# Side-chain swaps in a minibinder against a DUF1176 domain-containing protein

Target, a DUF1176 domain-containing protein from Acetobacter cerevisiae: MGSLPENRGRIWIIPCTVRLSETTQVVIRAMPSSSVELLTFRQWDHGVWKTSPYLFNVTYDDQSGVLTSLHRDDSLGDCGTWTVWQASGADFIMQRLDAKTECDGREGPYRTLYLYPGALPS

Starting binder: MKTFKESLEKGEKIIDSDASKEEKLSALIEVLDSSTDFLKQKVDKKKFPELLSKLYALIAKFAKKFNLKSLYNVFKEFKGGSDFSFIFQ

Structure prediction before any mutation:
């Protein structure tokens, strides 16, 4: 459970799968005057931009309103996607997306593929 | 865990009743609040898979009653278990 900044609502991060090296979660949001909703997020997956409710190894900081997802494509963690959202009102606005698409067994740098306020592809 | 179990039972009764949407929403929120330590993974979910499954079922029931299709579709398939392999494929 967490709070959105400025009392804009509450969220719950609910685990869907729990594996040795990775937890998959979804986010439910409740507004004071509305029903609960399942949040969806723009995400990048191997060259394709998608909208999905599923996040990975999620962190959330109530004070800053920063939500992160780290999807590792293999157990070594040498490739994957790291995404950062900022709560703005009741919504989450993507701030940054870093990815490493080559699973080459090396701890190479993730490359920034999106940085706010850039446009997200349709 | 006893408080979370009690909240699940209470929430199910209210959601199955003729209570208003607002009352049923409040009941769901109380269940989610009582599950805080469980959801933040401060409790071993593998030891209590039945509670997670009941939480999923309650969310799905609420979503079905109020025609919340996205929420229902995600939670209708959750079973709870040690290796919750859901359709994230």
């Amino acid at each position: 459970m967490g709070s959105l900044p400025e009392n804009r609502g509450r969220i719950w991060i609910i685990p869907c799968t729990v594996r040795l090296s990775e937890t998959t979660q979804v986010v439910i949001r409740a507004m004071p005057s509305s029903s609960v909703e399942l949040l969806t997020f723009r995400q990048w997956d191997h060259g394709v931009w998608k909208t999905s409710p599923y996040l990975f190894n999620v962190t959330y900081d109530d004070q800053s309103g920063v939500l992160t997802s780290l999807h590792r494509d293999d157990s070594l963690g040498d490739c994957g996607t790291w995404t950062v959202w900022q709560a703005s009102g009741a919504d989450f606005i993507m701030q940054r997306l870093d990815a490493k698409t080559e699973c080459d067994g090396r701890e190479g740098p993730y490359r920034t593929l999106y940085l706010y306020p850039g446009a997200l592809p349709s | 865990m006893k408080t979370f179990k009690e909240s699940l039972e209470k929430g199910e009764k209210i959601i199955d009743s003729d209570a208003s949407k607002e009352e049923k929403l409040s009941a769901l929120i109380e269940v989610l609040d009582s599950s805080t330590d469980f959801l933040k993974q401060k409790v071993d979910k593998k030891k209590f898979p039945e509670l997670l499954s009941k939480l999923y079922a309650l969310i799905a029931k609420f979503a079905k009653k109020f025609n919340l299709k996205s929420l229902y579709n995600v939670f209708k398939e959750f079973k709870g278990g040690s290796d919750f392999s859901f359709i994230f494929q």

All structures and binding effects described here were computed, and would take experiments to confirm.

## Binder helix 2 at target W12

Round 1 tested I29Y, replacing an isoleucine that lay against target W12. Grafting it onto the starting design left the predicted grip about the same, and it was not kept. The tyrosine retained W12 and also reached target R10, A30 and V36, so a broader footprint alone brought no evident benefit.

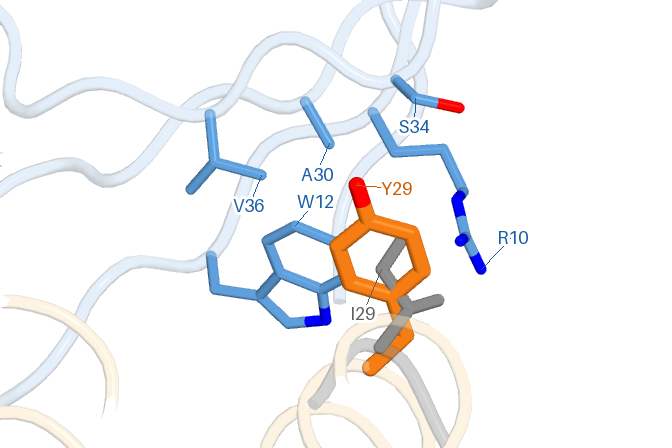
I29Y with target R10, W12, A30, S34 and V36, showing the old side chain in gray, the new one in orange and target residues in blue. The close-ups each come from a single predicted structure, whose polar contacts are dashed; a bond that most other predictions lack is treated as absent in the text.

## Binder helix 5 and the preceding loop

Round 2 introduced F88W in helix 5, where the phenylalanine touched target T17. Under this swap, the modelled interface became neither stronger nor weaker, and F88 stayed. The binder shifted its pose, and the tryptophan met target S52 instead.

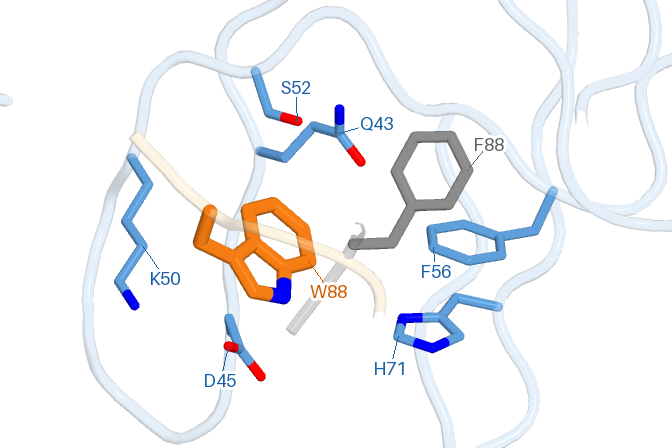
F88W with target Q43, D45, K50, S52, F56 and H71, the old binder overlaid on the new pose.

Round 3 made F84H, exchanging a ring that rested on target V18 for a more polar one. Predicted binding was essentially unchanged, and the swap was set aside. The histidine found no steady partner, but binder F86 settled against target C16 and T17, perhaps compensating.

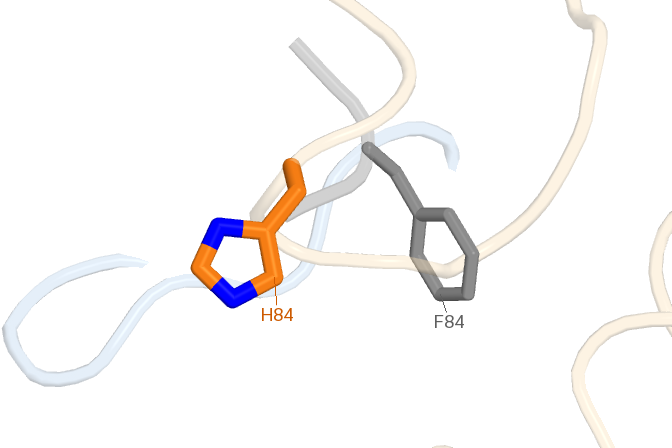
F84H, the old binder overlaid on the new pose, with no target residue near enough to draw.

Round 4 placed a charge in the loop with F78E, removing a ring that contacted target C16. The calculations indicated that this favored complex formation, and the variant became the best design so far. The glutamate made no lasting target contact. Elsewhere, binder L32 gained a backbone hydrogen bond to target W12, while binder F48 and I87 met target P15 and R19, respectively. The benefit may therefore have been indirect, with the binder seating differently once the ring was gone.

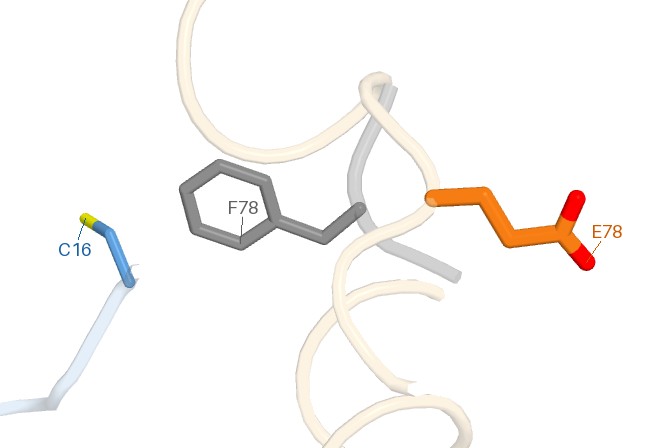
F78E beside target C16.

## Binder helices 3 to 5 along the target strands

Round 5 tried L52V, shortening a helix 3 leucine that sat against target P15. This variant was predicted to bind worse than the best design so far, now carrying F78E, and was dropped. The valine had no steady target contact, and the contacts gained in round 4 disappeared. It was probably too short to reach the proline ring.

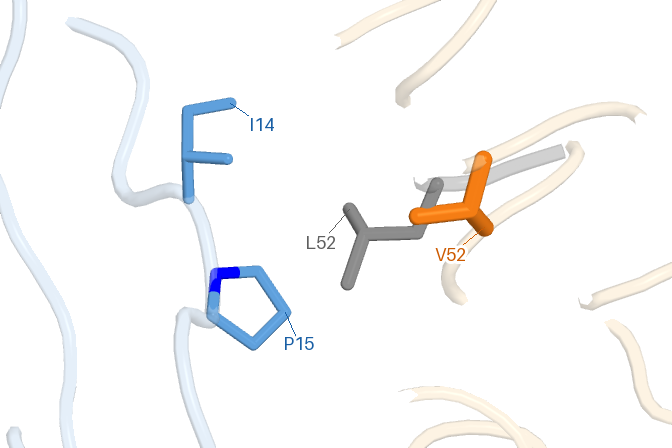
L52V with target I14 and P15.

Round 6 examined F84V, at a phenylalanine that now spanned target C16, T17 and V18. The computed verdict was impaired binding, so F84 remained. The valine lost hold of the target, the pose moved, and binder I87 left target V18 and R19. Histidine had been tolerated here, which could reflect a preference for a ring, although it too had lost contact and was tested before F78E.

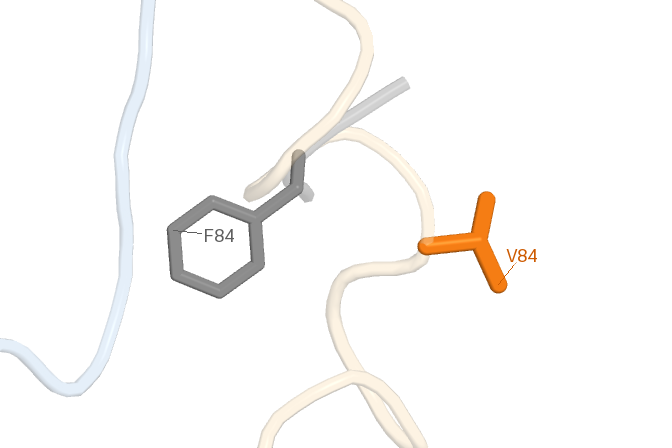
F84V, the old binder overlaid on the new pose, with no target residue within drawing range.

Round 7 enlarged a helix 4 residue with V74I, where the valine touched target V26 and L38. Adding it to the best design so far greatly loosened the predicted grip, and it was rejected. The isoleucine kept both partners and added target Y54, while binder I87 lost target R19. Crowding is conceivable, but these contacts did not explain so large a penalty.

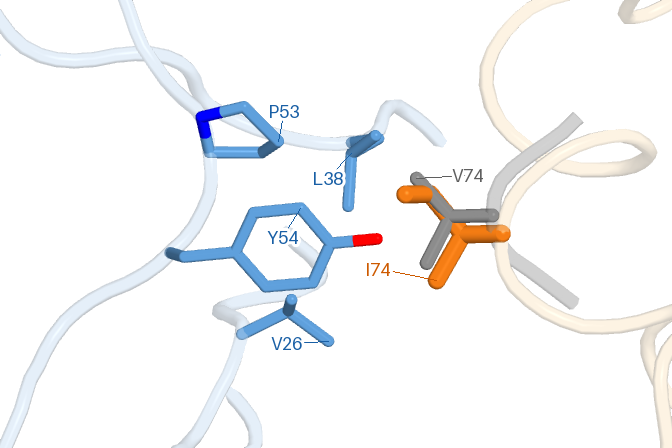
V74I with target V26, L38, P53 and Y54.

## The binder faces over target W12 and S34 to V36

Round 8 made L32Q in helix 2. The leucine lay against target W12 and shared a backbone hydrogen bond with it. Under this swap, the modelled interface became far weaker, and L32 was retained. No reliable pose emerged, plausibly because a polar amide is a poor substitute for hydrocarbon against the tryptophan ring.

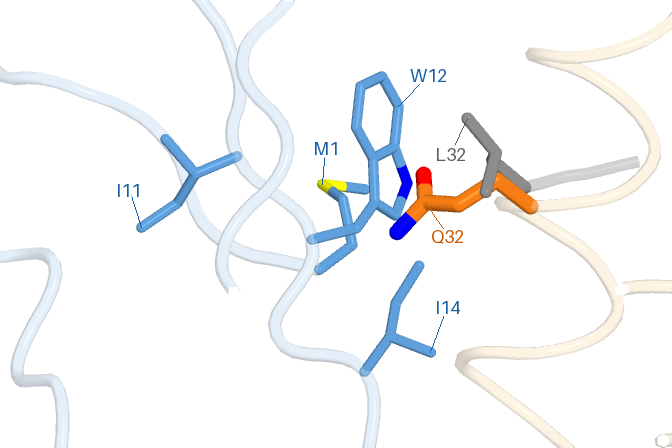
L32Q with target M1, I11, W12 and I14, the variant overlaid on the earlier design's pose.

Round 9 tested F62Q, at a helix 3 ring that covered target V36. Relative to the best design so far, predicted binding deteriorated sharply, and the swap was discarded. The binder could not be placed with confidence. Valine offers no side-chain hydrogen bonds, so glutamine probably gave up hydrophobic packing for nothing in return.

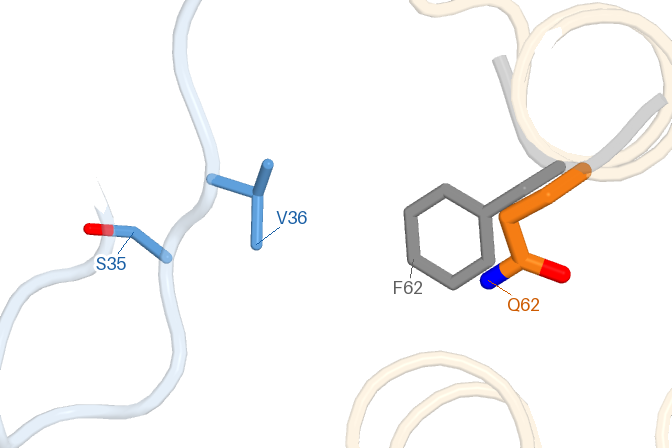
F62Q with target S35 and V36.

Round 10 introduced L25K in helix 2, where the leucine touched target S35. The calculations indicated a roughly neutral effect on complex formation, and L25 stayed. The lysine hydrogen-bonded to the backbone of target M31 and S34, while binder L32 lost its backbone bond to target W12. Exposed carbonyls on the target loop may explain why a charge was tolerated here.

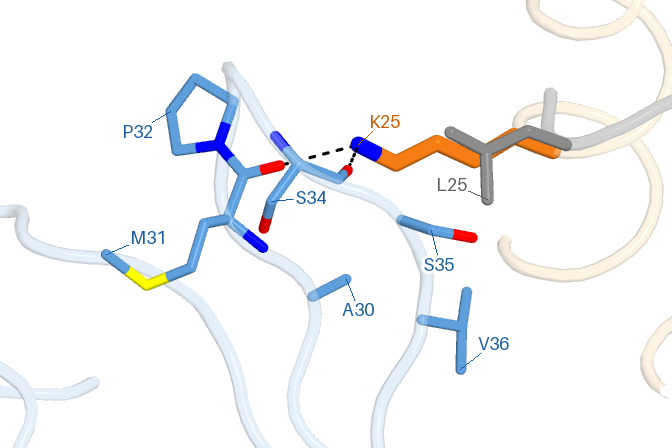
L25K with target A30, M31, P32, S34, S35 and V36.

## Binder helix 2 and the neighboring helix 4 surface

Round 11 neutralized a charge with D33N, at an aspartate that formed a salt bridge with target R10. The variant was predicted to bind much as before and was not adopted. Asparagine held R10 through a hydrogen bond, suggesting that a polar group of the same length could stand in for the charge.

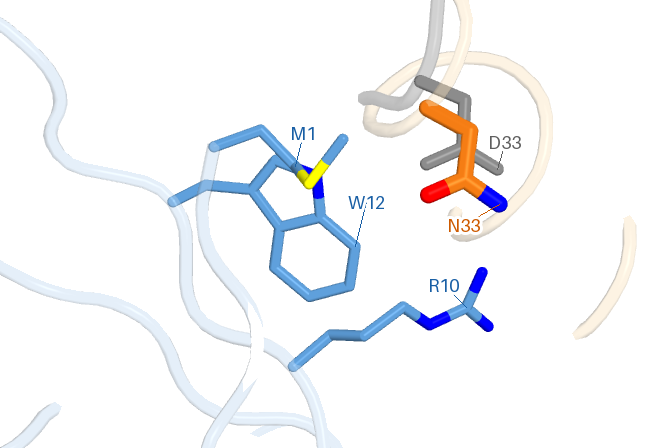
D33N with target M1, R10 and W12.

Round 12 tried L39F, enlarging a helix 2 residue in contact with target P15. The computed verdict was no real change, and the leucine remained. The ring still met P15, and binder T36 gained a hydrogen bond to the backbone of target M1, but binder L28 left target V36. The position seemed to accept extra bulk without profiting from it.

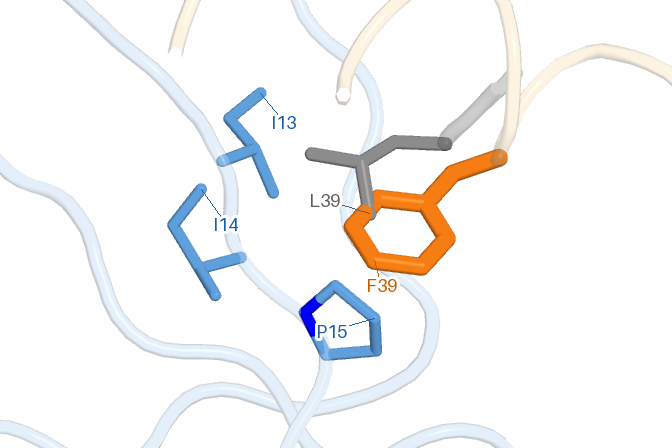
L39F with target I13, I14 and P15.

Round 13 made L71V in helix 4, where the leucine nestled against target I28 and L38. Grafting it onto the best design so far barely altered the predicted grip, so it was not carried forward. The valine kept L38 and traded I28 for target E37. A smaller aliphatic side chain apparently sufficed.

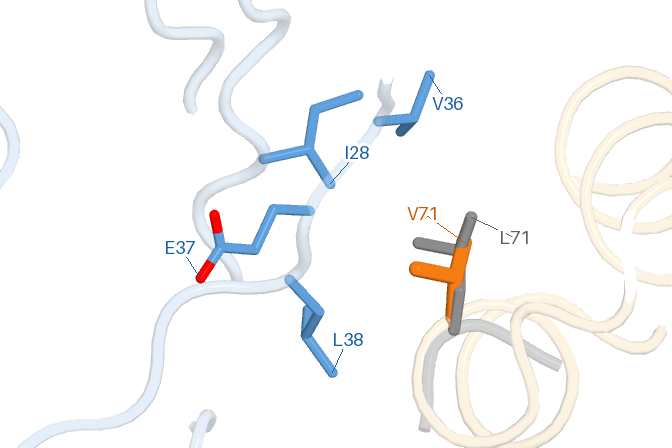
L71V with target I28, V36, E37 and L38.

Round 14 returned to the salt bridge with target R10 through D33Q. Under this swap, the modelled interface weakened, and D33 was kept. Glutamine still hydrogen-bonded to R10, but binder L28 and I59 lost target V36 and I28, respectively, as binder L32 gained target I14 and I28. Since asparagine was tolerated, the extra length was a likelier cause than the missing charge.

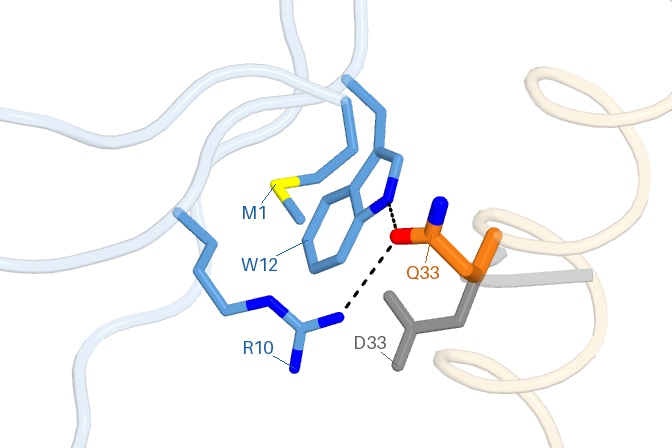
D33Q with target M1, R10 and W12.

Round 15 reversed a helix 2 charge with K40E, at a lysine that only grazed target M1. Predicted binding declined relative to the best design so far, and the swap was dropped. The glutamate had no steady partner. Losing so faint a contact hardly accounted for the result, though longer-range electrostatics may have contributed.

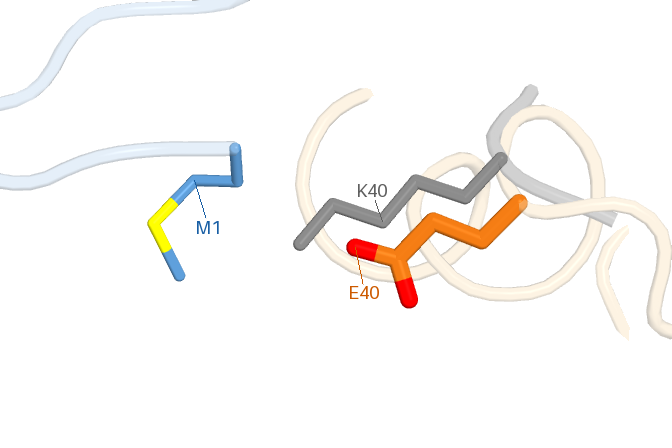
K40E beside target M1.

## Binder helices 4 and 3 at target I28 and P15

Round 16 tested F75L, at a helix 4 ring that bridged target I14, V26 and I28. The calculations indicated that it strongly disfavored complex formation, and F75 stayed. No dependable pose was found. Although also hydrophobic, leucine probably lacked the size and flat surface to cover this patch.

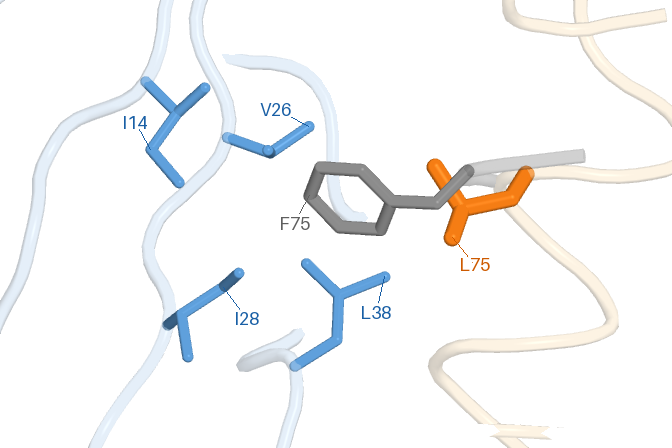
F75L with target I14, V26, I28 and L38.

Round 17 introduced L71Y, revisiting the leucine against target I28 and L38. This variant was predicted to bind far worse and was rejected. Its placement on the target was uncertain. Given that valine was accepted, the site probably could not accommodate tyrosine's bulk or its hydroxyl.

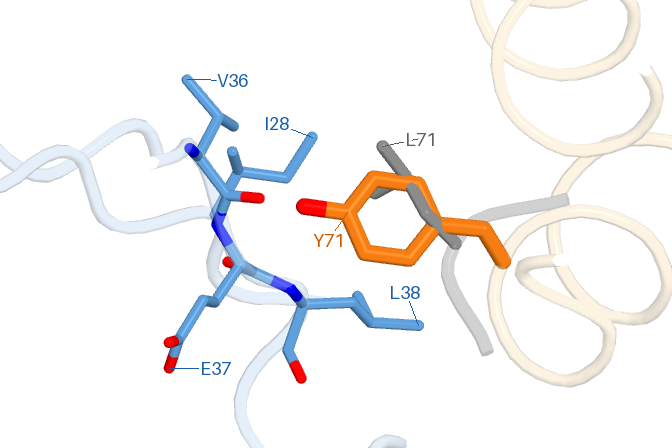
L71Y with target I28, V36, E37 and L38.

Round 18 made L52M, at the helix 3 leucine resting on target P15. The computed verdict was improved binding, and the swap was kept. Methionine maintained the P15 contact, binder L32 reached target I14, and binder D33 hydrogen-bonded to target W12, although that bond had also appeared in poorer variants. Binder L28 and F48 lost target V36 and P15, respectively. Taken with the valine result, this suggested that a long, flexible side chain fitted the proline more comfortably.

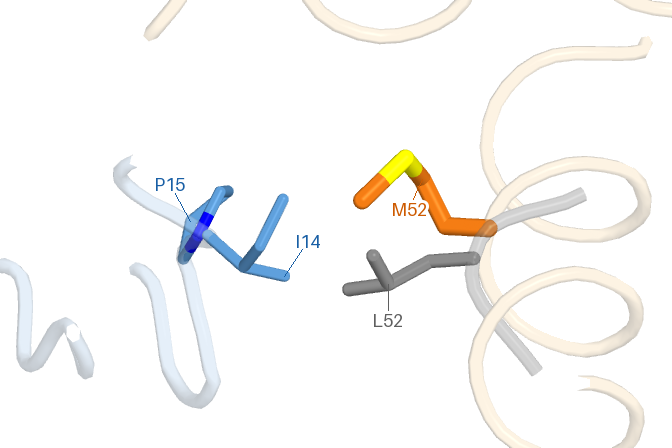
L52M with target I14 and P15.

## The resulting interface

The best design overall combined F78E and L52M. It was predicted to bind far better than the starting design, with a confidently modelled interface.

Final binder: MKTFKESLEKGEKIIDSDASKEEKLSALIEVLDSSTDFLKQKVDKKKFPELMSKLYALIAKFAKKFNLKSLYNVFKEEKGGSDFSFIFQ

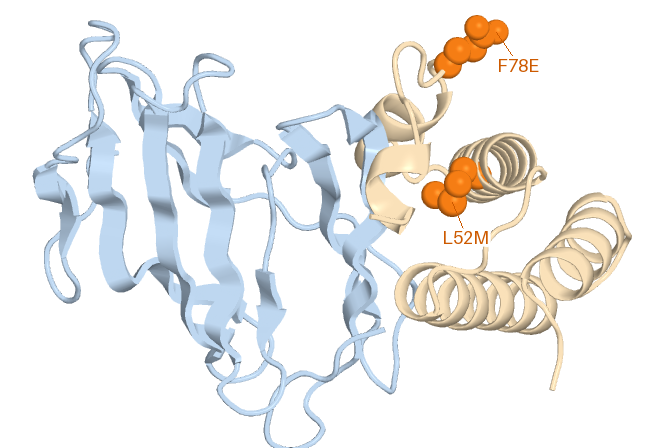
The final complex, with the target in pale blue, the binder in pale orange and the side chains changed from the start as orange spheres.

The predictions favored hydrophobic cover of the target strands and the adjoining loop. Binder L32 lay over target W12, I14 and I28, F75 over I14, V26 and I28, and F62 over V36. Glutamine at binder position 32 or 62, or leucine at 75, carried a large predicted cost. Near target L38, compact aliphatic residues were preferred, namely leucine or valine at binder position 71 and valine at 74, with tyrosine and isoleucine, respectively, to be avoided. Target P15 called for reach from binder position 52, with methionine ahead of leucine and valine behind both.

Around this core, the predictions favored a short polar residue at binder position 33 facing target R10, either aspartate or asparagine, and lysine over glutamate at 40. They also preferred phenylalanine to valine at binder position 84, beside target V18, and glutamate to phenylalanine at 78, even though the glutamate made no steady target contact. Added contacts alone were a poor guide, as I29Y brought no predicted gain and V74I a large predicted loss.